The target is a HEPN domain-containing protein from the archaeal order Methanomicrobiales. The nanobody is modelled against a site made of arginine-rich helical surface, a tryptophan and an adjoining loop.

Target sequence: MIFSWSQFVEIAEYLKEQGDNNQIPQEAAYRCSVSRAYYGAYRHAQNYAKDESSYMPETNGTDHVRLREWFEDKNMTPISRRLRRLHQWRKECDYNEPFQNIPNLLMCVQNSISTARDIIASLK

Starting nanobody: QVQLVESGGGLVQPRGSLRLSCAASGFTVDDYDTSWYRQAPGKEREMVSTIYDGDGLTNYSDSVKGRFTISRDNAKNTVYLHMNSLKPEDTAVYYCNAKDDYEDPWGQGTQVTVSS

A model of the two together, with the target as the first chain:
Amino acid sequence: MIFSWSQFVEIAEYLKEQGDNNQIPQEAAYRCSVSRAYYGAYRHAQNYAKDESSYMPETNGTDHVRLREWFEDKNMTPISRRLRRLHQWRKECDYNEPFQNIPNLLMCVQNSISTARDIIASLK
Amino acid sequence: QVQLVESGGGLVQPRGSLRLSCAASGFTVDDYDTSWYRQAPGKEREMVSTIYDGDGLTNYSDSVKGRFTISRDNAKNTVYLHMNSLKPEDTAVYYCNAKDDYEDPWGQGTQVTVSS
């Protein structure tokens, strides 16, 4: 069995579909889907940065920002901005009731999955 | 000093249009998520639309989707809410809000009244 962080985005899509079909509690499924999409993209990007041999990951909460700064320093601003957006949506979904910047959660889930896929596709 | 000022409200006929403005000073609006909220008399404040930092991705509540458009003009440091096909139920005070890690300022609001 071979693991890749992109499989978290597959799980995010599965959770969305199960929520769409009311097979599991819909809002919880959508919130979890956003979270898995972010961590799939984040960990994939972290591995990309590590494989370029200049990034040293940390296991604390500051690594989310440190990774984005690394991409900025490499002139890869679009990746950095997409990671920031996914990270902010993940924080909303993990911590906030009510949301502070998500008027429509389903749209947010759809955008989280597509953005995570775009990040992963951009980082070979 | 971080400041947001709403304008553009008024009295309008049903099915009419208005453009609200949210002018920012003390910060660059493109670096923030900017949301429009509204509050009708006796109701809770509700979020109607957000424009996200950077590439300008947008999100709309179901109640306004297809009728309202949020946009950003970085040269004027201003976010707009273009409201079309207005209904009496859109009558409310409209507020804009910008969000960062440290502050969450609200303006005074601008009144929109859709008369039947």
């Amino acid at each position: 069995m071979i693991f890749s962080w992109s499989q978290f985005v597959e799980i995010a899509e599965y959770l969305k579909e199960q929520g769409d079909n009311n097979q599991i509690p819909q809002e919880a499924a959508y919130r979890c889907s956003v979270s898995r999409a972010y961590y799939g993209a984040y960990r994939h990007a972290q591995n990309y940065a590590k494989d370029e041999s200049s990034y040293m990951p940390e296991t604390n909460g500051t690594d989310h920002v440190r990774l984005r700064e690394w991409f900025e320093d490499k002139n890869m601003t679009p990746i950095s901005r997409r990671l920031r957006r996914l990270h902010q949506w993940r924080k909303e979904c993990d911590y906030n009731e009510p949301f502070q910047n998500i008027p429509n959660l389903l749209m947010c889930v759809q955008n989280s999955i597509s953005t995570a896929r775009d990040i992963i596709a951009s980082l070979k | 000093q971080v400041q947001l000022v709403e304008s553009g409200g008024g009295l309008v006929q049903p099915r009419g249009s208005l453009r609200l403005s949210c002018a920012a000073s003390g910060f660059t609006v493109d670096d923030y998520d900017t949301s429009w909220y509204r509050q009708a008399p006796g109701k809770e404040r509700e979020m109607v639309s957000t424009i996200y930092d950077g590439d300008g991705l947008t999100n709309y509540s179901d109640s306004v989707k297809g009728r309202f458009t949020i946009s950003r003009d970085n040269a004027k440091n201003t976010v707009y809410l273009h409201m079309n096909s207005l209904k009496p139920e859109d009558t409310a005070v409209y507020y804009c809000n910008a969000k960062d890690d440290y502050e969450d300022p609200w303006g005074q609001g601008t009144q929109v009244t859709v008369s039947s």

All structures and binding outcomes here are computed from a model's assessment of the interface, not measured. Numbering runs sequentially along each chain, without an antibody scheme.

At the start, the binder's CDR2 lies across target R84, R85 and W89, while its framework residues Y37, M47 and D62 meet the target loop from F99 to N104. Each design is made from, and compared with, the current lead, initially this nanobody.

## Design 1: D53L

In CDR2, D53 forms a salt bridge with target R84 and hydrogen-bonds through its backbone to target R85. With leucine there, the nanobody is a far poorer predicted binder. The model cannot place it reliably; a bulky, greasy side chain probably sits badly among these arginines.

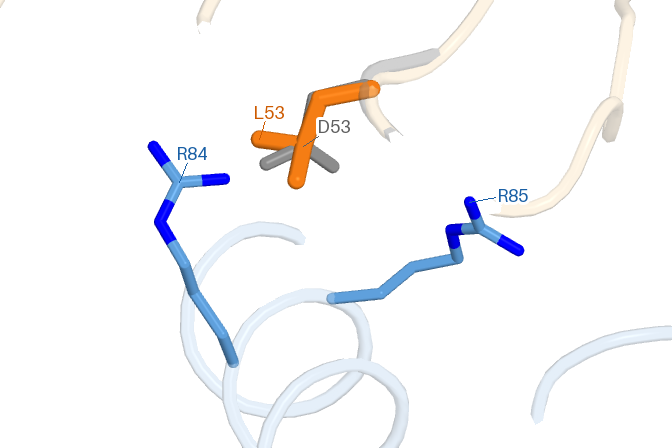
D53L overlaid on the earlier pose, with the old side chain in gray, the new one in orange and target R84 and R85 in blue. Only one of the repeated predictions is pictured each time, with dashes for its possible hydrogen bonds; a bond that most other predictions lack is treated as absent in the text.

## Design 2: Y52D

Its neighbour Y52 rests against target W89 and N101 and hydrogen-bonds to the latter's backbone. Aspartate makes a much poorer predicted binder, with no dependable pose. Although the site is basic, a short carboxylate likely cannot replace the ring's broad contact with tryptophan.

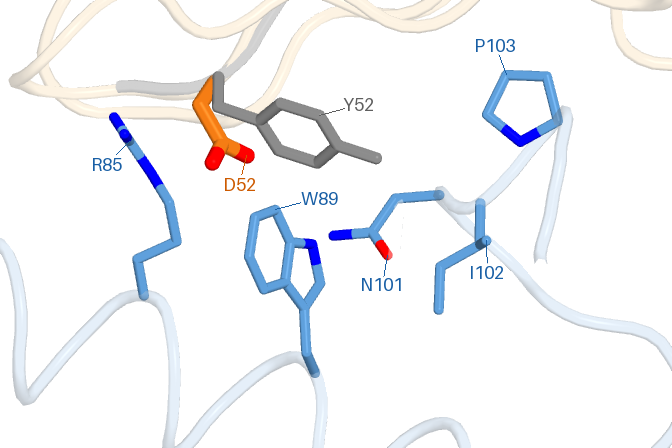
Y52D overlaid on the earlier pose, near target W89, N101 and P103.

## Design 3: D31E+Y52I+G54H+L57F

Binder D31 (CDR1) and G54 (CDR2) only graze target R84 and R81, respectively. Binder Y52 and L57 both lie against target W89, with L57 also reaching target R85 and N111. The result is a far poorer predicted binder that finds no clear placement. Reshaping both tryptophan contacts is a plausible cause, though no single change can be blamed.

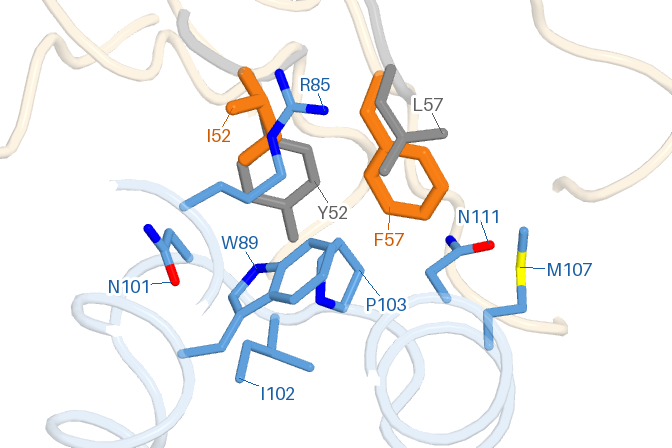
L57F and Y52I superimposed on the earlier pose, with target R85, W89, N101 and N111.

## Design 4: G56Y

G56 in CDR2 has no consistent contact with the target. Tyrosine here gives a poorer predicted binder, and its pose is uncertain. Contacts do not explain this; perhaps the loop relies on backbone angles that glycine adopts easily.

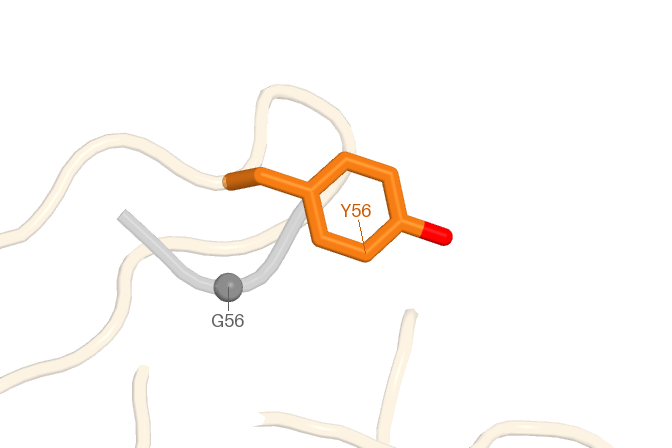
G56Y, with no target residue near enough to draw.

## Design 5: Y52Q+D53S+L57D+T58L

These CDR2 changes replace both residues lying on target W89, the aspartate paired with target R84, and T58, which skims target M107. This is a much poorer predicted binder, lacking a trustworthy pose. Polar replacements at 52 and 57 may strip away the tryptophan's hydrophobic cover.

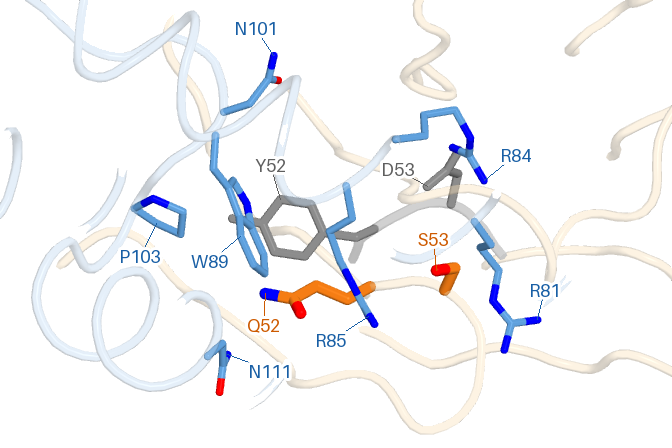
Y52Q and D53S beside target R84, R85, W89 and N101.

## Design 6: D31S+D33L+S35M+D53N

In CDR1, D31 brushes target R84, D33 hydrogen-bonds to target N101, and S35 lightly meets target Q100 and N101. Binder D53 supplies the salt bridge to target R84. Together the changes yield a far poorer predicted binder with no settled placement. Removing three negative charges opposite a basic surface is a likely contributor.

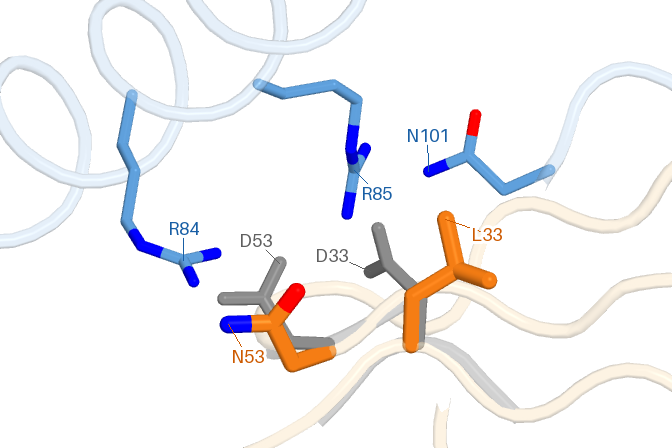
D53N and D33L overlaid on the earlier pose, with target R84, R85 and N101.

## Design 7: D53P

Proline replaces the CDR2 aspartate that engages target R84 and R85. The design is a far better predicted binder and becomes the current lead.

P53 itself only grazes target R81 and R84. The gains appear elsewhere: binder D31 and D33 form salt bridges with target R81 and R84, respectively, and binder Y52 hydrogen-bonds to target W89. Leucine removes the same charge with the opposite result, so proline's compact, constrained ring probably helps by positioning the surrounding residues.

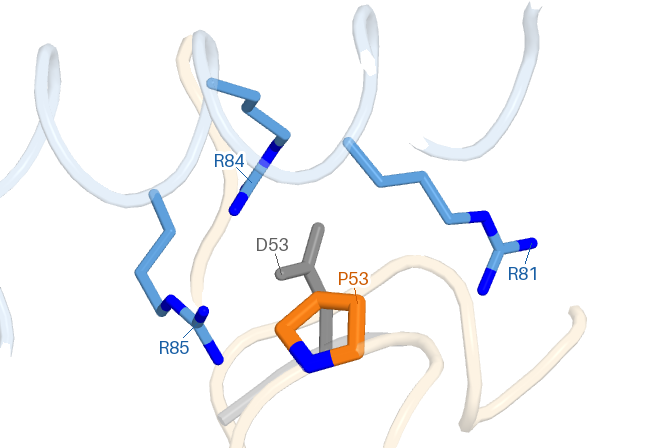
D53P next to target R81, R84 and R85.

## Design 8: G54S

With P53 carried forward, the adjacent G54 has only a faint contact with target R81. The serine version is a much poorer predicted binder. S54 hydrogen-bonds to that arginine, but binder D30 loses its salt bridge to it, and binder T50 and L57 lose their packing against target P103 and R85, respectively. The new bond seems to come with a costly shift in pose.

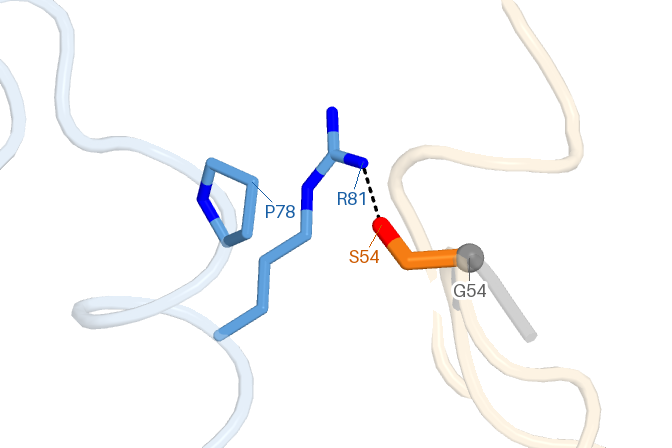
G54S near target P78 and R81, with the old binder overlaid on the new pose.

## Design 9: K99E

K99 in CDR3 makes marginal contacts with target R84, E92, Q100 and N101. Reversing its charge produces a far poorer predicted binder that cannot be docked with confidence. Repulsion from target E92 is possible, but such light contacts leave the cause unclear.

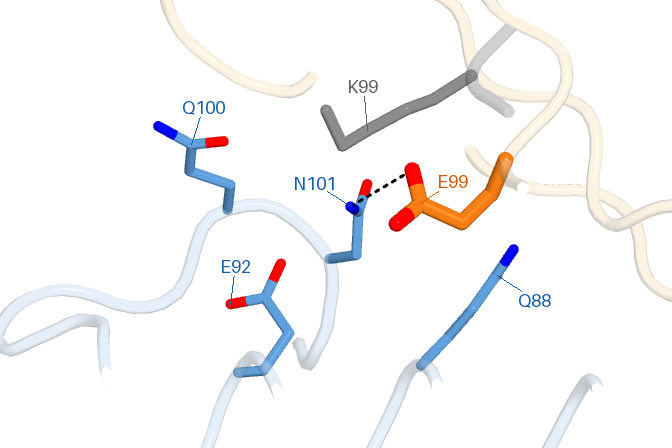
K99E with target Q88, E92, Q100 and N101.

## Design 10: D31E+D33L+Y52F+T58Y

Binder D31 and D33 now pair with target R81 and R84. Binder Y52 lies against target R85 and W89, hydrogen-bonding to that tryptophan and the target N101 backbone, while binder T58 skims target M107. The combination is a much poorer predicted binder, with an unresolved pose. Leucine cannot form a salt bridge and phenylalanine lacks tyrosine's hydroxyl, so either loss could matter.

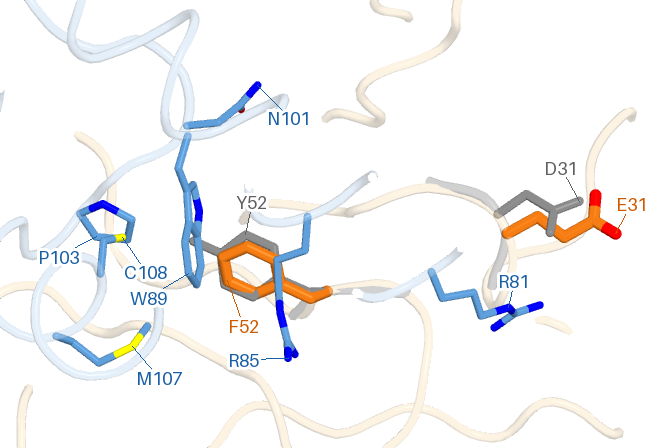
Y52F and D31E superimposed on the earlier pose, with target R81, R85, W89 and N101.

## Design 11: D31N+D33E+Y52R+L57A

The same two aspartates and tyrosine change, along with binder L57, which covers target R85, W89, M107 and N111. A far poorer predicted binder results, without a credible pose. Arginine brings positive charge toward a positive patch and alanine removes packing surface, both plausibly harmful.

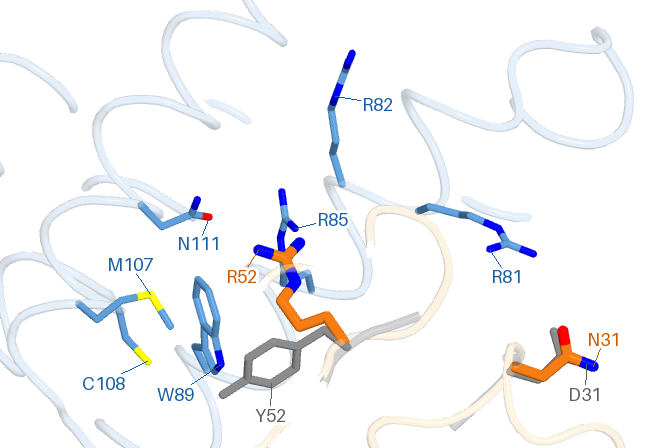
Y52R and D31N overlaid on the earlier pose, with target R81, R82, R85 and W89.

## Design 12: S35Y

S35 in CDR1 only just reaches target N101. Tyrosine makes this a better predicted binder, and it joins P53 in the current lead.

The ring settles against target N101, apparently filling space that serine leaves open. In CDR3, binder D101 gains contact with target V65 while losing a hydrogen bond to target Q88, and binder Y102 gains one to target E69.

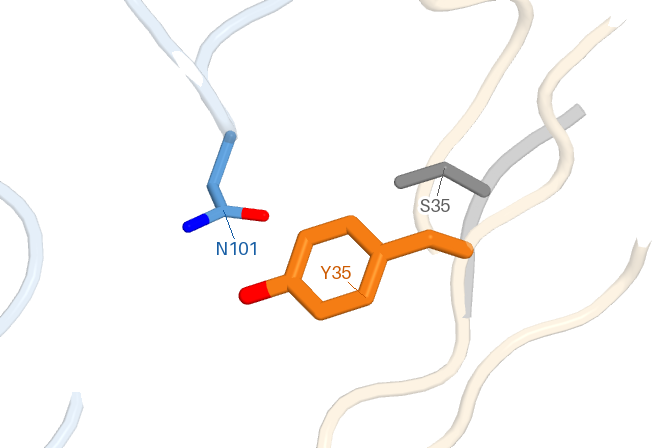
S35Y beside target N101.

## Design 13: T50S+P53D+L57P+N59M

In CDR2, T50 brushes target N101 and P103, P53 rests on target R81, and L57 covers target R85, W89, M107 and N111. Binder N59 contacts target P103, N104 and M107, hydrogen-bonding to the N104 backbone. The design is a better predicted binder, and all four changes pass into the current lead.

S50 now fits against target P103. The restored D53 forms salt bridges with target R81 and R85, whereas originally it paired with target R84. P57 keeps leucine's contacts except target M107, and M59 spreads over target W89, P103, M107 and C108, a nonpolar patch suited to flexible methionine.

Elsewhere, binder D55 gains a salt bridge to target R82, and the binder Y60 backbone bonds to target N104. Binder Y52 trades its hydrogen bond to target W89 for one to the target N101 backbone. Binder Y37 loses a bond to target N101, and binder D101 leaves target V65. Better charge pairing and hydrophobic coverage probably outweigh the losses, but no change is tested alone.

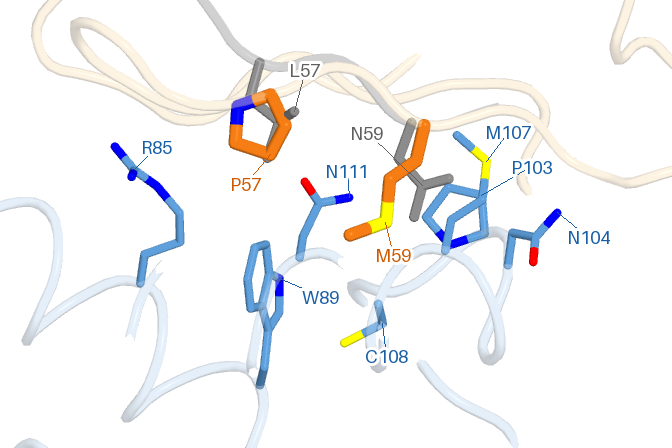
N59M and L57P with target R85, W89, P103, M107, C108 and N111.

## Design 14: S50Y

Binder S50 sits directly against target P103. Enlarging it to tyrosine leaves a far poorer predicted binder with no reliable placement. Serine and threonine are both accommodated here, so the ring is probably too big.

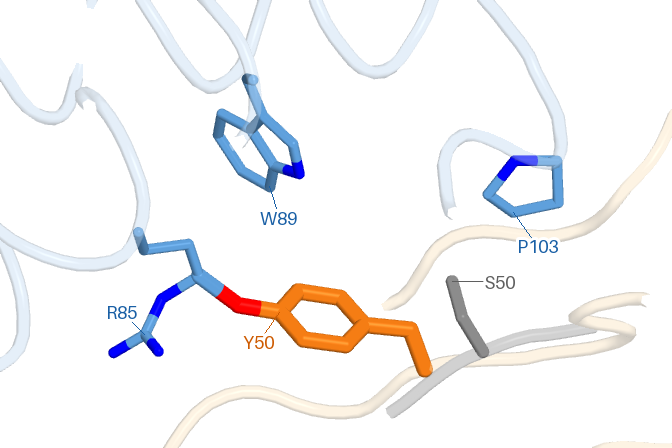
S50Y with target R85, W89 and P103.

## Design 15: G54N

Binder G54 still only grazes target R81. With asparagine, the design is about as good a predicted binder as the current lead, which stays unchanged. N54 lies against that arginine and hydrogen-bonds to it, while binder D30 loses its salt bridge there. This looks like an even trade, without the wider packing losses seen with serine in an earlier background.

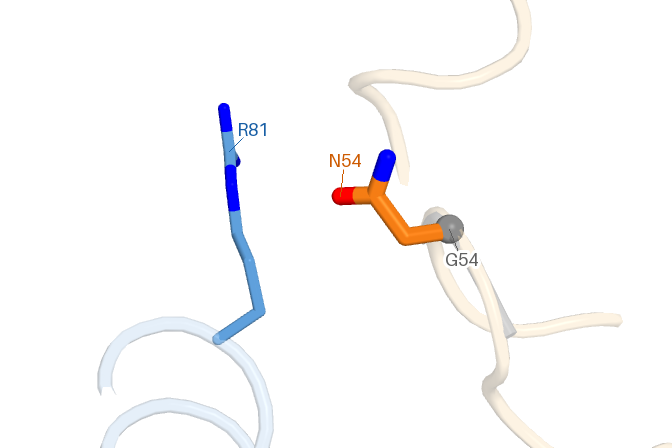
G54N beside target R81.

## Design 16: S50Y+Y52L+G56R+D101E

In CDR2, S50 meets target P103, Y52 engages target W89 and N101, and G56 skims target R85. In CDR3, D101 forms a salt bridge with target R84. This set gives a much poorer predicted binder, with no convincing pose. S50Y is damaging alone and may be explanation enough, so the other changes cannot be judged.

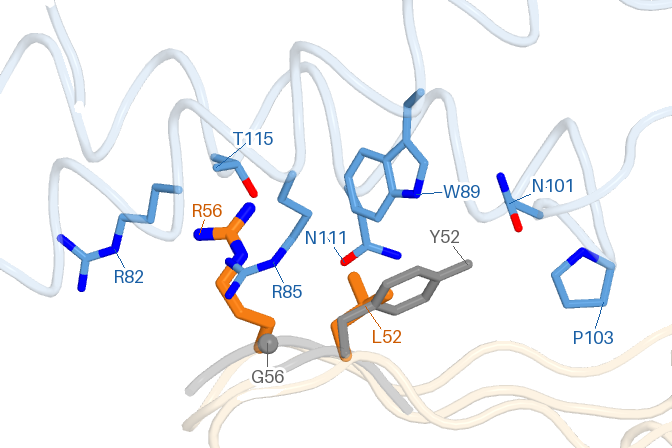
G56R and Y52L overlaid on the earlier pose, with target R82, R85, W89 and N101.

## What the predictions favor

The best overall is design 13, a far better predicted binder than the start, with a confidently modelled interface. It carries S35Y+T50S+L57P+N59M, position 53 having returned to aspartate.

Final nanobody: QVQLVESGGGLVQPRGSLRLSCAASGFTVDDYDTYWYRQAPGKEREMVSSIYDGDGPTMYSDSVKGRFTISRDNAKNTVYLHMNSLKPEDTAVYYCNAKDDYEDPWGQGTQVTVSS

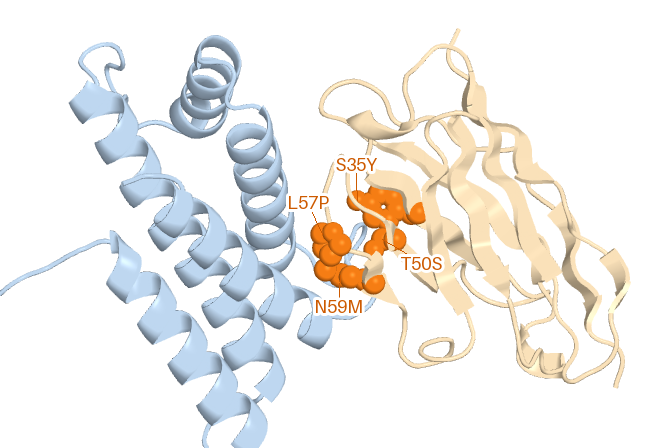
The final complex, with the target in pale blue, the binder in pale orange and side chains that differ from the start as orange spheres.

The predictions favor acidic side chains facing target R81, R82, R84 and R85, supplied by binder D30, D31, D33, D53, D55 and D101. Position 53 depends on context: proline is favored in the starting background, while aspartate works in the remodelled CDR2.

Around target W89, they favor tyrosine at binder position 52 and nonpolar packing from P57 and M59. The target's F99 to N104 loop is held by packing from binder Y35, M47, K99 and a small residue at 50, plus hydrogen bonds from binder Y37, Y52, D62 and the Y60 backbone.

On the binder, the predictions argue against tyrosine at 50 or 56, leucine at 53, serine at 54 and glutamate at 99. Every design replacing Y52 is also a far poorer predicted binder, although only aspartate is tested alone. A new hydrogen bond deserves caution when it displaces existing salt bridges or packing.